The target is a conserved protein from Sulfolobaceae: MYYNKIRVIGNSSLADRIIKLLNEIGYFIVNESENLRVVVGPLSRAIKFANKPVILVTENGEYVIPVNREESGVSLIASLISDMIGGNLILTSKMAEKGVYSVQEFSWVNGLYWTNSEKVKELNKKILKSSKLTVYYDKKIILPEGYSSVEKPCSADIVVGDYDCNSLVLKPYKVVMGLKYYSTIPPEVILYSIRLTLKSIYILNDRVDVIVSPVKDRNIINISTLLGAELFTIYGDTCESMLLQYGGKILLKGVKRAFGLETCLGVVKVEKGIQ

The starting minibinder has 73 residues: MEEKFSVYRYGNRINLVIYFDNGEILALVEIKYDDGKIEAYKEFTDRKLDEEEKEIIKKAVEFALEKIKKEEK

The two are predicted to dock like this:
């Protein structure tokens, strides 16, 4: 689950700055139906909001601290916020002490989802004990500390793909990048902006499965080929409308990048197993 | 200075692509420049920059603006 709908709690100029910075990279800043809370102020205030995931930001901006649900990807968003405001990220979890990603963090950075929550809990206990999980994959995947590849799928702790075995199966989202622009853009800028957009929600494996764009020039064709992404020509009044016409869930809103490029990001769950 | 950068101008909008020595992008900069004045400045980076990297960006922007100023006179 990606935390992309954020409520910022606080009345300071720092709270306003956090709202502005998160909006500028495509997050939904909301007052209700949020899936993540950023509380600017003392810990005693943050605790009152901890019935959902909470990130504490101290009033002076010096510290950024996940308060609860630390294995769920809250720490990844806290890292983004600390970098944006120049604060210090404070991680207090056992995973952080071991220097390893949780299974949820591994899934998040690679654009993967699970259906077996009990197996996720089991593997989180295993990595805390052994500092090692094995992964079988045939897709573009990053392996953070504590994760190593193996060649046999169903003997691995984790299998990426559409497998029927006792391993934890992590299924890839179809990652959809909206690219709205009207004038020629240098191809390296397009690629950089795609990567910047993925990084804005901590997707780190550089995997884009689909590009949607109202323009089909030589540069976007070359970028789609380089990424191994399908390219669809879709017109829409907004970047989001192009994503919705393709199908799927919007993770990041349309935002302006350099060269007048507008980017947005979505995901689609692939229901039936096709390789 | 051995860092490379490219300057793209579209009317009063100036875009810089600033590279590391290895050819990877260090930063993108967009400047709205009107009548000798900067009206807007945006920087796009994928990482926290150190002081040396910030100075590289500053020098690239200064060079680009000076060159454009000469071309308009």
């Amino acid at each position: 689950m990606y935390y992309n709908k954020i409520r910022v709690i606080g009345n300071s100029s720092l709270a306003d700055r956090i709202i502005k910075l998160l909006n500028e990279i495509g997050y939904f800043i909301v007052n209700e139906s949020e899936n993540l809370r950023v509380v600017v102020g003392p810990l005693s205030r943050a605790i009152k909001f901890a019935n959902k995931p909470v990130i504490l930001v101290t009033e002076n901006g010096e510290y950024v601290i996940p308060v609860n649900r630390e294995e769920s990807g809250v720490s990844l968003i806290a890292s983004l916020i600390s970098d944006m405001i120049g604060g210090n990220l404070i991680l207090t979890s056992k995973m952080a002490e071991k220097g390893v990603y949780s299974v949820q963090e591994f899934s998040w950075v690679n654009g993967l989802y699970w259906t077996n929550s009990e197996k996720v809990k089991e593997l989180n206990k295993k990595i805390l004990k052994s500092s090692k999980l094995t992964v079988y994959y045939d897709k573009k995947i990053i392996l953070p500390e504590g994760y190593s590849s193996v060649e046999k799928p169903c003997s691995a702790d984790i299998v990426v793909g559409d497998y029927d075995c006792n391993s934890l199966v992590l299924k890839p989202y179809k990652v959809v990048m909206g690219l709205k622009y009207y004038s020629t853009i240098p191809p390296e800028v397009i690629l950089y902006s795609i990567r910047l957009t993925l990084k804005s929600i901590y997707i780190l494996n550089d995997r884009v499965d689909v590009i949607v764009s109202p323009v089909k020039d030589r540069n976007i064709i070359n970028i789609s080929t380089l990424l191994g992404a399908e390219l669809f020509t879709i017109y829409g009044d907004t970047c989001e409308s192009m994503l919705l016409q393709y199908g799927g869930k919007i993770l990041l809103k349309g935002v302006k990048r350099a060269f007048g490029l507008e980017t947005c990001l979505g995901v689609v769950k692939v229901e039936k197993g096709i390789q | 200075m051995e860092e490379k950068f490219s300057v793209y101008r579209y009317g009063n909008r100036i875009n810089l692509v600033i590279y590391f020595d290895n050819g990877e992008i260090l930063a993108l900069v967009e400047i709205k420049y009107d009548d000798g004045k900067i009206e807007a400045y945006k920087e796009f980076t994928d990482r926290k920059l150190d002081e040396e990297e910030k100075e590289i960006i500053k020098k690239a922007v200064e060079f680009a603006l000076e060159k454009i100023k000469k071309e308009e006179k």

The site combines a helical patch of the target (E188, V189, Y192, K199), the nearby P186, and a strand running through R257 and A258 into a loop at F259. The binder lays its sheet across this surface. All structures here are predicted, and every change in binding comes from a computational assessment of those interfaces, with nothing measured. Each design is made from, and compared with, the best so far, called the parent. Swaps are always in the binder.

N15S+L28F changes the middle strands. N15 lies against target F259 and hydrogen-bonds to its backbone, while L28 sits among target V189, Y192 and A258. The design scores far below the parent, and no reliable pose emerges. Serine may be too short to reach the loop, or phenylalanine too bulky for the space between helix and strand.

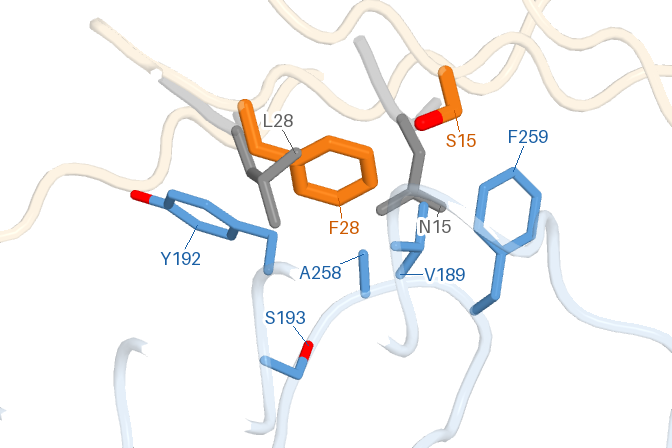
L28F and N15S near target V189, Y192, A258 and F259, with old side chains gray, new ones orange and target residues blue. These views use one predicted model apiece and draw its polar contacts as dashes; the text counts only contacts that most of the models share.

Y19S+A27G replaces a tyrosine that hydrogen-bonds to target E188 and an alanine that grazes target Y192. The pair is predicted to be very harmful, and the binder's placement becomes uncertain. Serine probably cannot reach the carboxylate, and glycine may loosen its strand.

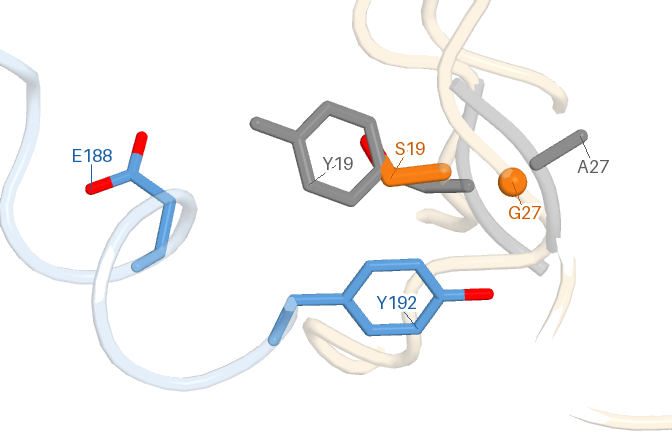
Y19S and A27G beside target E188 and Y192.

In Y8K+Y19M, one tyrosine being replaced rests on target P186 and F259, and the other is the partner of target E188. The calculation strongly disfavors the design and settles on no pose. Flexible lysine may cover those rings poorly, and methionine has no hydroxyl to donate a hydrogen bond. Either loss could be responsible.

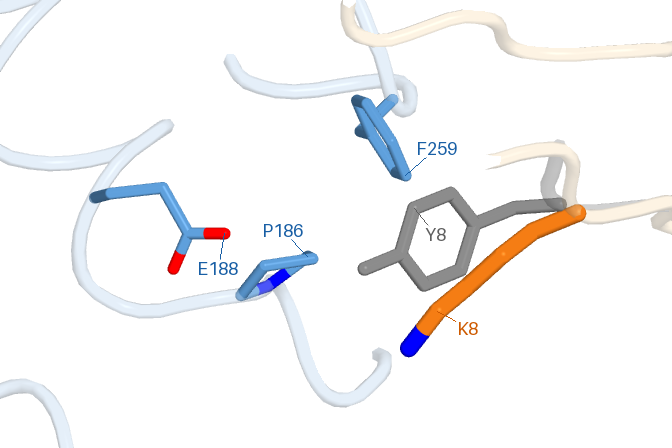
Y8K laid onto the parent's pose, with target P186, E188 and F259.

F44I+K48F alters a ring lying against target R257 and A258 and a loop lysine with no lasting target contact. It scores about level with the parent, which is kept. I44 holds the same partners, and F48 reaches target G86. Binder Y10, E30 and K42 gain hydrogen bonds to the target backbone at T184, F259 and K256, respectively. Isoleucine seems tolerable here, though the added contacts could be masking a cost.

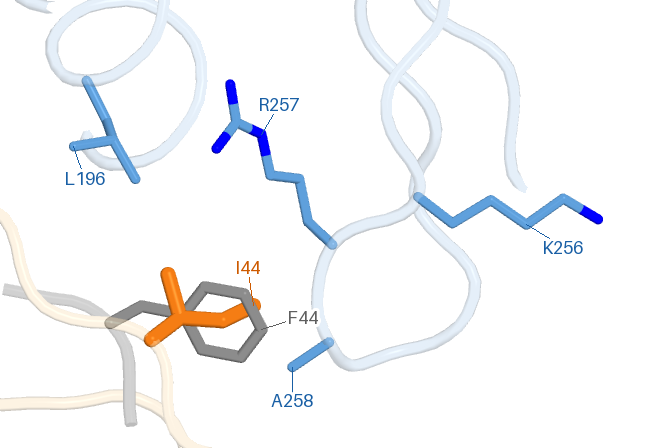
F44I among target L196, K256, R257 and A258.

N15H+F44Q exchanges the asparagine bonded to the backbone of target F259 and the ring on target R257 and A258. This design is predicted to bind worse. Without a dependable pose the cause is tentative: histidine may miss the backbone bond, or polar glutamine may be a poor substitute for a hydrophobic contact.

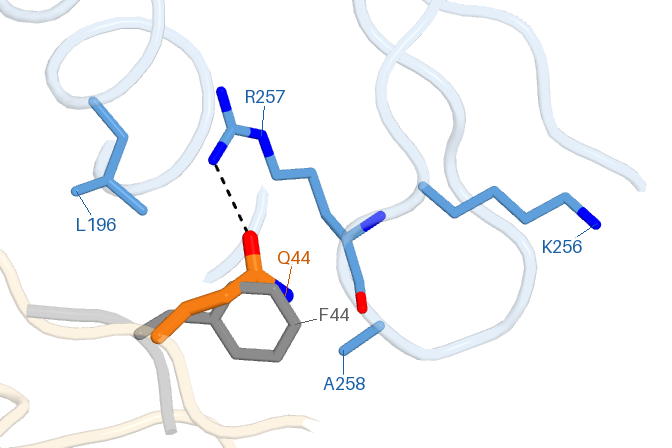
F44Q facing target L196, K256, R257 and A258.

Y8H+V17Y acts around target F259, which both old residues touch. Y8 also meets target P186, and V17 meets target V189. The result falls far below the parent, with no trustworthy placement. Tyrosine may overfill the valine's space, while histidine offers a smaller, more polar ring at position 8.

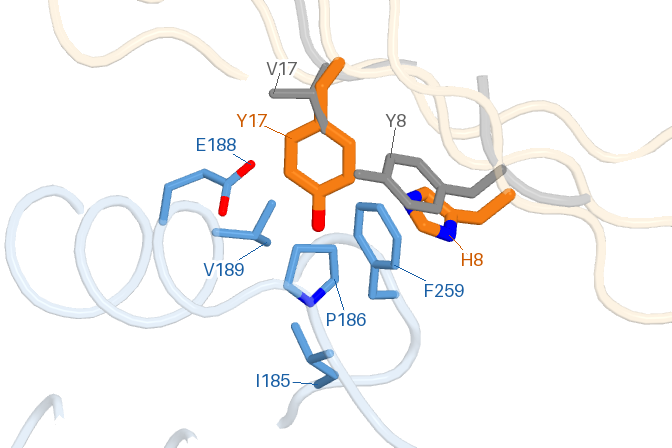
V17Y and Y8H overlaid on the parent's pose, near target P186, E188, V189 and F259.

V17M+T45Y enlarges the valine on target V189 and F259, along with a loop threonine that brushes target Y192 and L196. Predicted binding is much worse, and the complex is poorly defined. Crowding at either position could keep the sheet from seating.

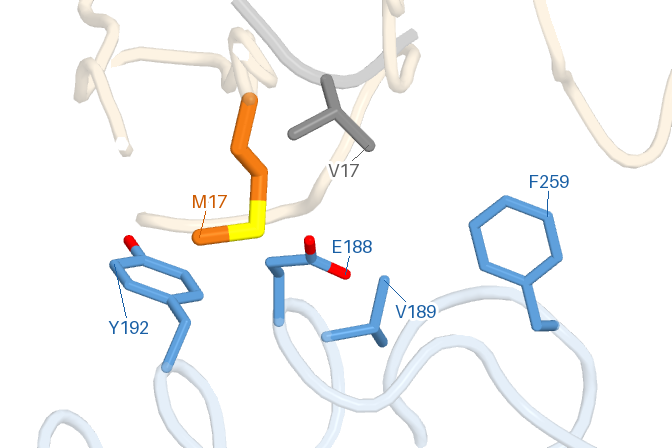
V17M next to target E188, V189, Y192 and F259.

E30D+R47H shortens a glutamate that skims target R257, A258 and F259, and replaces an arginine with no persistent partner on the target. The calculation favors it, and it becomes the parent, carrying both swaps forward. D30 now rests against target A258, while H47 has no stable contact. The shorter acid may fit better beside the target strand, although neither swap is tested alone.

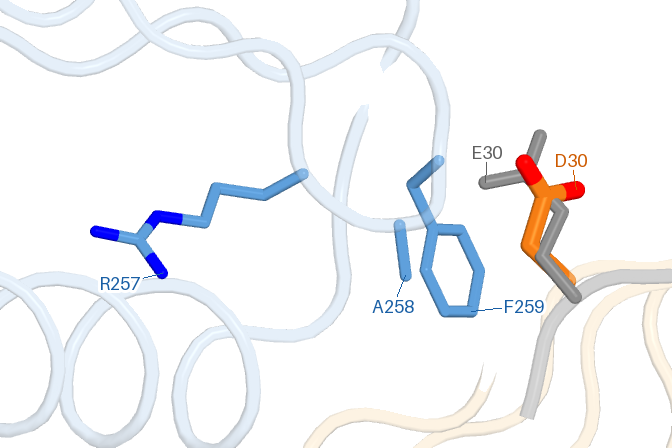
E30D alongside target R257, A258 and F259.

L28H+F44Y puts polar groups where L28 meets target V189, Y192 and A258 and where F44 meets target R257 and A258. The design scores far below the parent. The binder shifts: H28 keeps V189 and Y192 but leaves A258, and Y44 lies on target L196 instead. Binder Y8 moves from target F259 to E188, and binder N15 loses its hold on F259. A polar ring in the leucine's hydrophobic niche may drive this slippage, but the tyrosine could contribute.

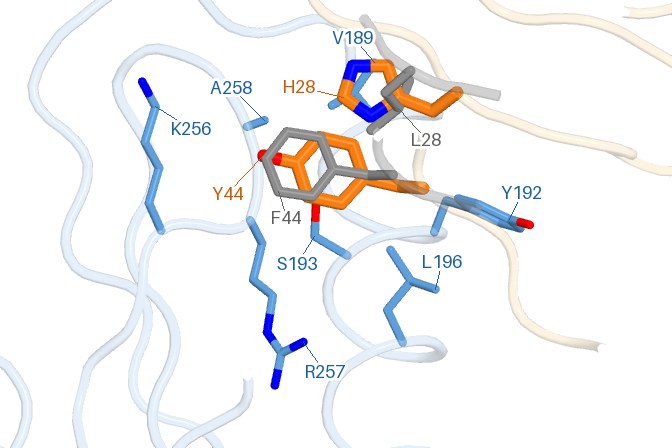
L28H and F44Y amid target V189, Y192, L196, R257 and A258.

Y10H+L28F changes a tyrosine touching target F259 and the leucine between target V189, Y192 and A258. It is heavily disfavored by the calculation, with no convincing pose. Both designs containing L28F end this way, which suggests that the ring does not fit, though each has a second swap.

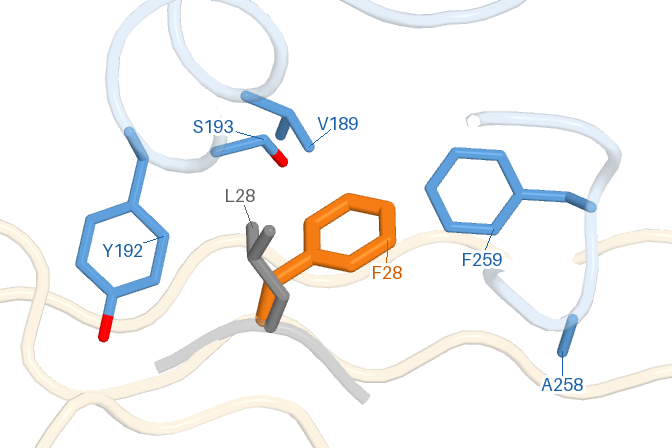
L28F with target V189, Y192, S193, A258 and F259.

Y10W+L26F enlarges the ring on target F259 and a leucine at the fringe of target Y192. Together the swaps are predicted to be harmful. W10 still lies against F259, and the backbone of F26 hydrogen-bonds to Y192, so the contacts do not explain the drop.

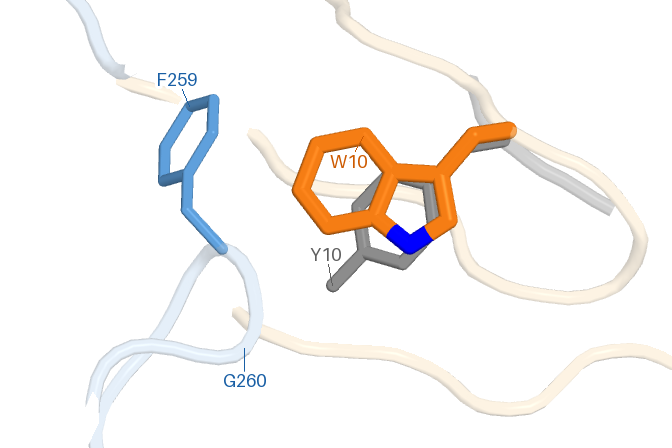
Y10W beside target F259 and G260.

D30L+F44L places leucines where D30 touches target A258 and F44 covers target R257 and A258. The design is predicted to bind much worse, and its pose is unresolved. Since isoleucine was tolerated at 44 in another pairing, suspicion leans toward losing the polar group at 30, but leucine's different shape at 44 may matter too.

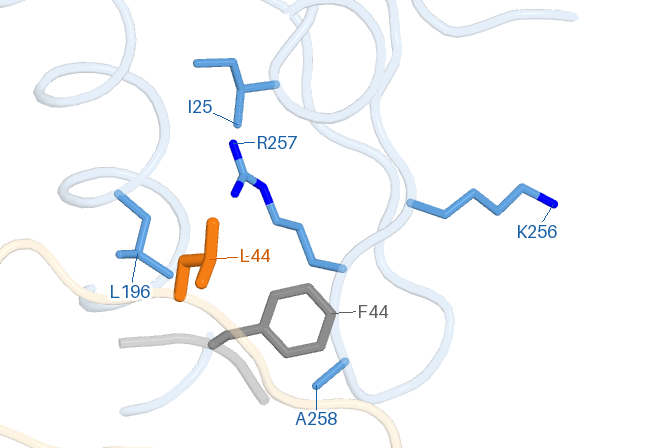
F44L placed on the parent's pose, near target L196, K256, R257 and A258.

Y8F+F44Y removes a hydroxyl from the ring on target P186 and F259 and adds one to the ring on target R257 and A258. It scores below the parent. Both rings keep their partners, and Y44 adds a hydrogen bond to the backbone of target K256. The contacts leave the loss unexplained, though the new bond may not repay the cost of stripping water from the hydroxyl.

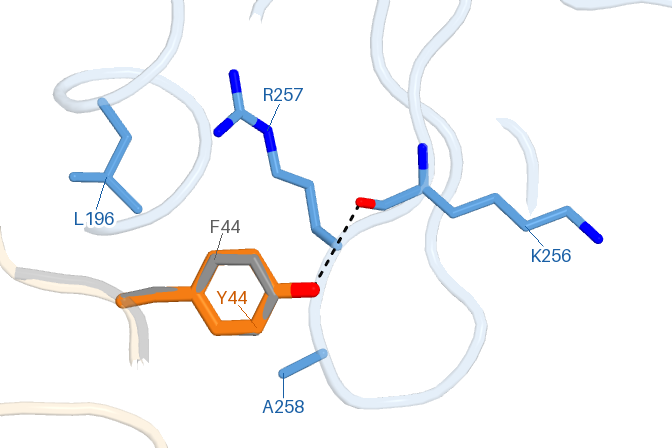
F44Y against target L196, K256, R257 and A258.

R13I+K48R changes two basic residues, one on a strand and one in a loop, neither in regular contact with the target. The pair is predicted to be helpful, and both swaps pass into the new parent. R48 lies against target D83 and G86, forms a salt bridge with D83, and hydrogen-bonds to the target backbone at G86 and G87. I13 finds no lasting partner. Elsewhere, binder D30 takes over from N15 in bonding to the backbone of target F259, and binder Y10 leaves that ring. Arginine's broad guanidinium group, able to engage an acid and backbone carbonyls together, is the likely source of the gain, but an indirect effect of I13 cannot be excluded.

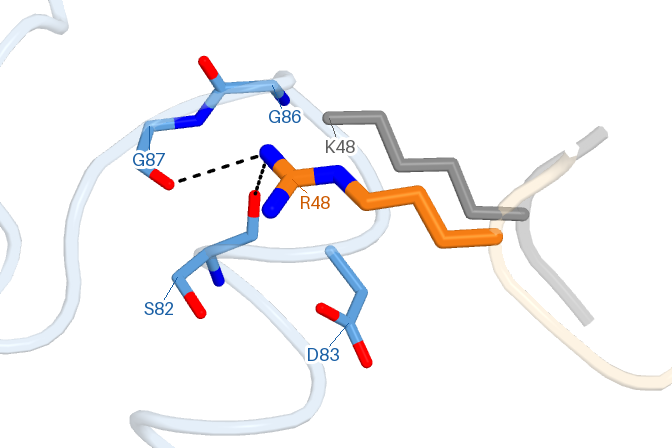
K48R with target S82, D83, G86 and G87.

V17L+A40E lengthens the valine on target F259 and adds charge at an alanine with no settled target contact. The calculation disfavors it. L17 touches target E188 and V189 instead, binder L28 picks up F259, and E40 has no stable partner. Even one extra carbon may disturb the packing at 17, in line with the methionine and tyrosine designs.

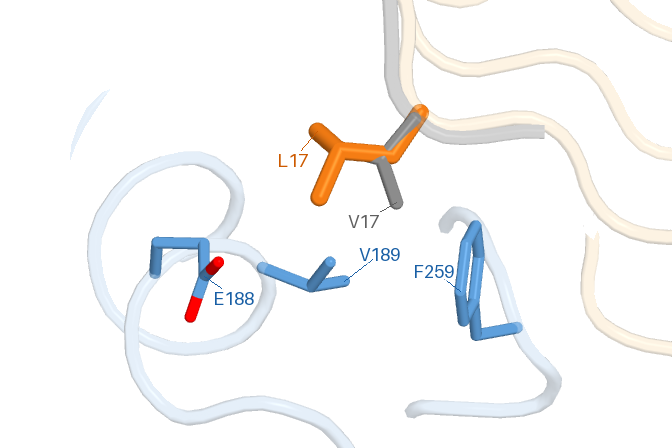
V17L near target E188, V189 and F259.

K32L+F44Q replaces a lysine with no consistent target contact and the ring that now spans target L196, R257 and A258. Predicted binding is far worse. Q44 touches and hydrogen-bonds to R257 but gives up the other partners, while L32 stays unengaged. Binder L26 and K42 gain hydrogen bonds to target Y192 and K256, yet binder L28 loses target A258 and binder D30 loses its bond to target F259. Hydrophobic packing at 44 seems to support its neighbors in a way that the new polar contacts cannot replace.

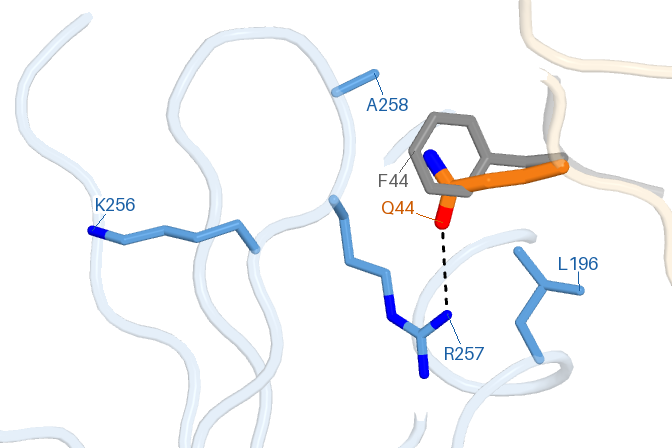
F44Q among target L196, K256, R257 and A258.

N15V+V17S reverses the polarity of two strand neighbors, both resting on target F259. The design scores far below the parent and cannot be placed with confidence. Serine probably supplies too little hydrophobic surface, and branched valine may fit poorly where the amide sat.

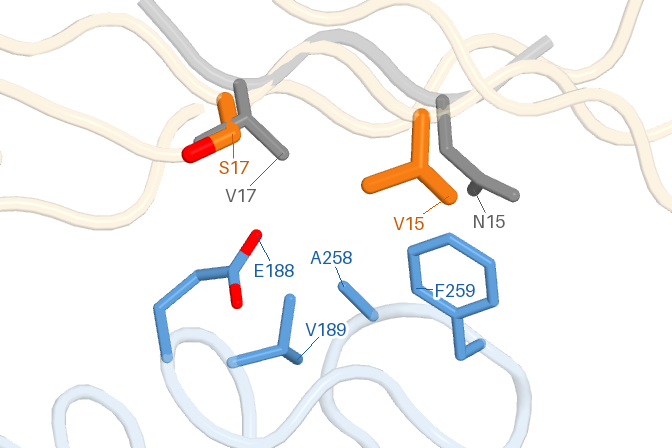
V17S and N15V by target E188, V189, A258 and F259.

The best design overall is R13I+E30D+R47H+K48R, which has a confidently modelled interface and is predicted to bind far better than the start: MEEKFSVYRYGNIINLVIYFDNGEILALVDIKYDDGKIEAYKEFTDHRLDEEEKEIIKKAVEFALEKIKKEEK

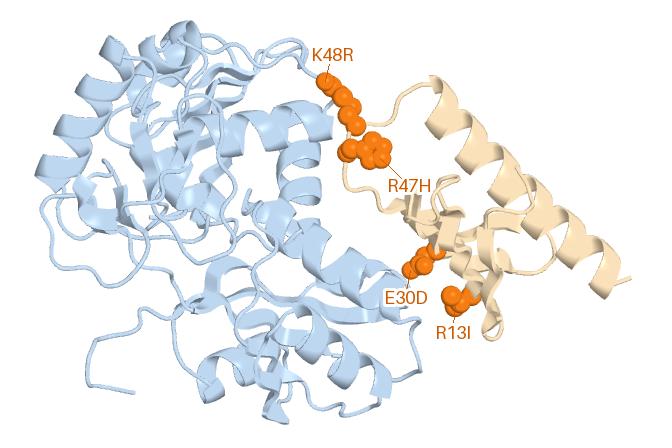
The final complex, with the target pale blue, the binder pale orange and side chains that differ from the start as orange spheres.

The predictions favor a closely fitted hydrophobic center with polar contacts around it. On the binder, tyrosine at 8 covers target P186 and F259, asparagine at 15 and compact valine at 17 also meet F259, and leucine at 28 fills the space by target V189, Y192 and A258. Position 44 favors a hydrophobic side chain against target R257 and A258, with phenylalanine retained and isoleucine apparently tolerated.

Around that center, the predictions favor tyrosine at 19 for target E188, a short acid at 30 beside target A258 and F259, and arginine at 48 for target D83, G86 and G87. Binder I25 and D46 both touch target Y192, and D46 forms a salt bridge with target K199, but neither is varied.

The calculation disfavors designs with extra bulk or polarity at 17 or 28, polar groups at 44, or replacements for the tyrosines at 8, 10 and 19, sometimes even when new hydrogen bonds appear. Because the swaps all come in pairs, these preferences for individual positions remain inferences.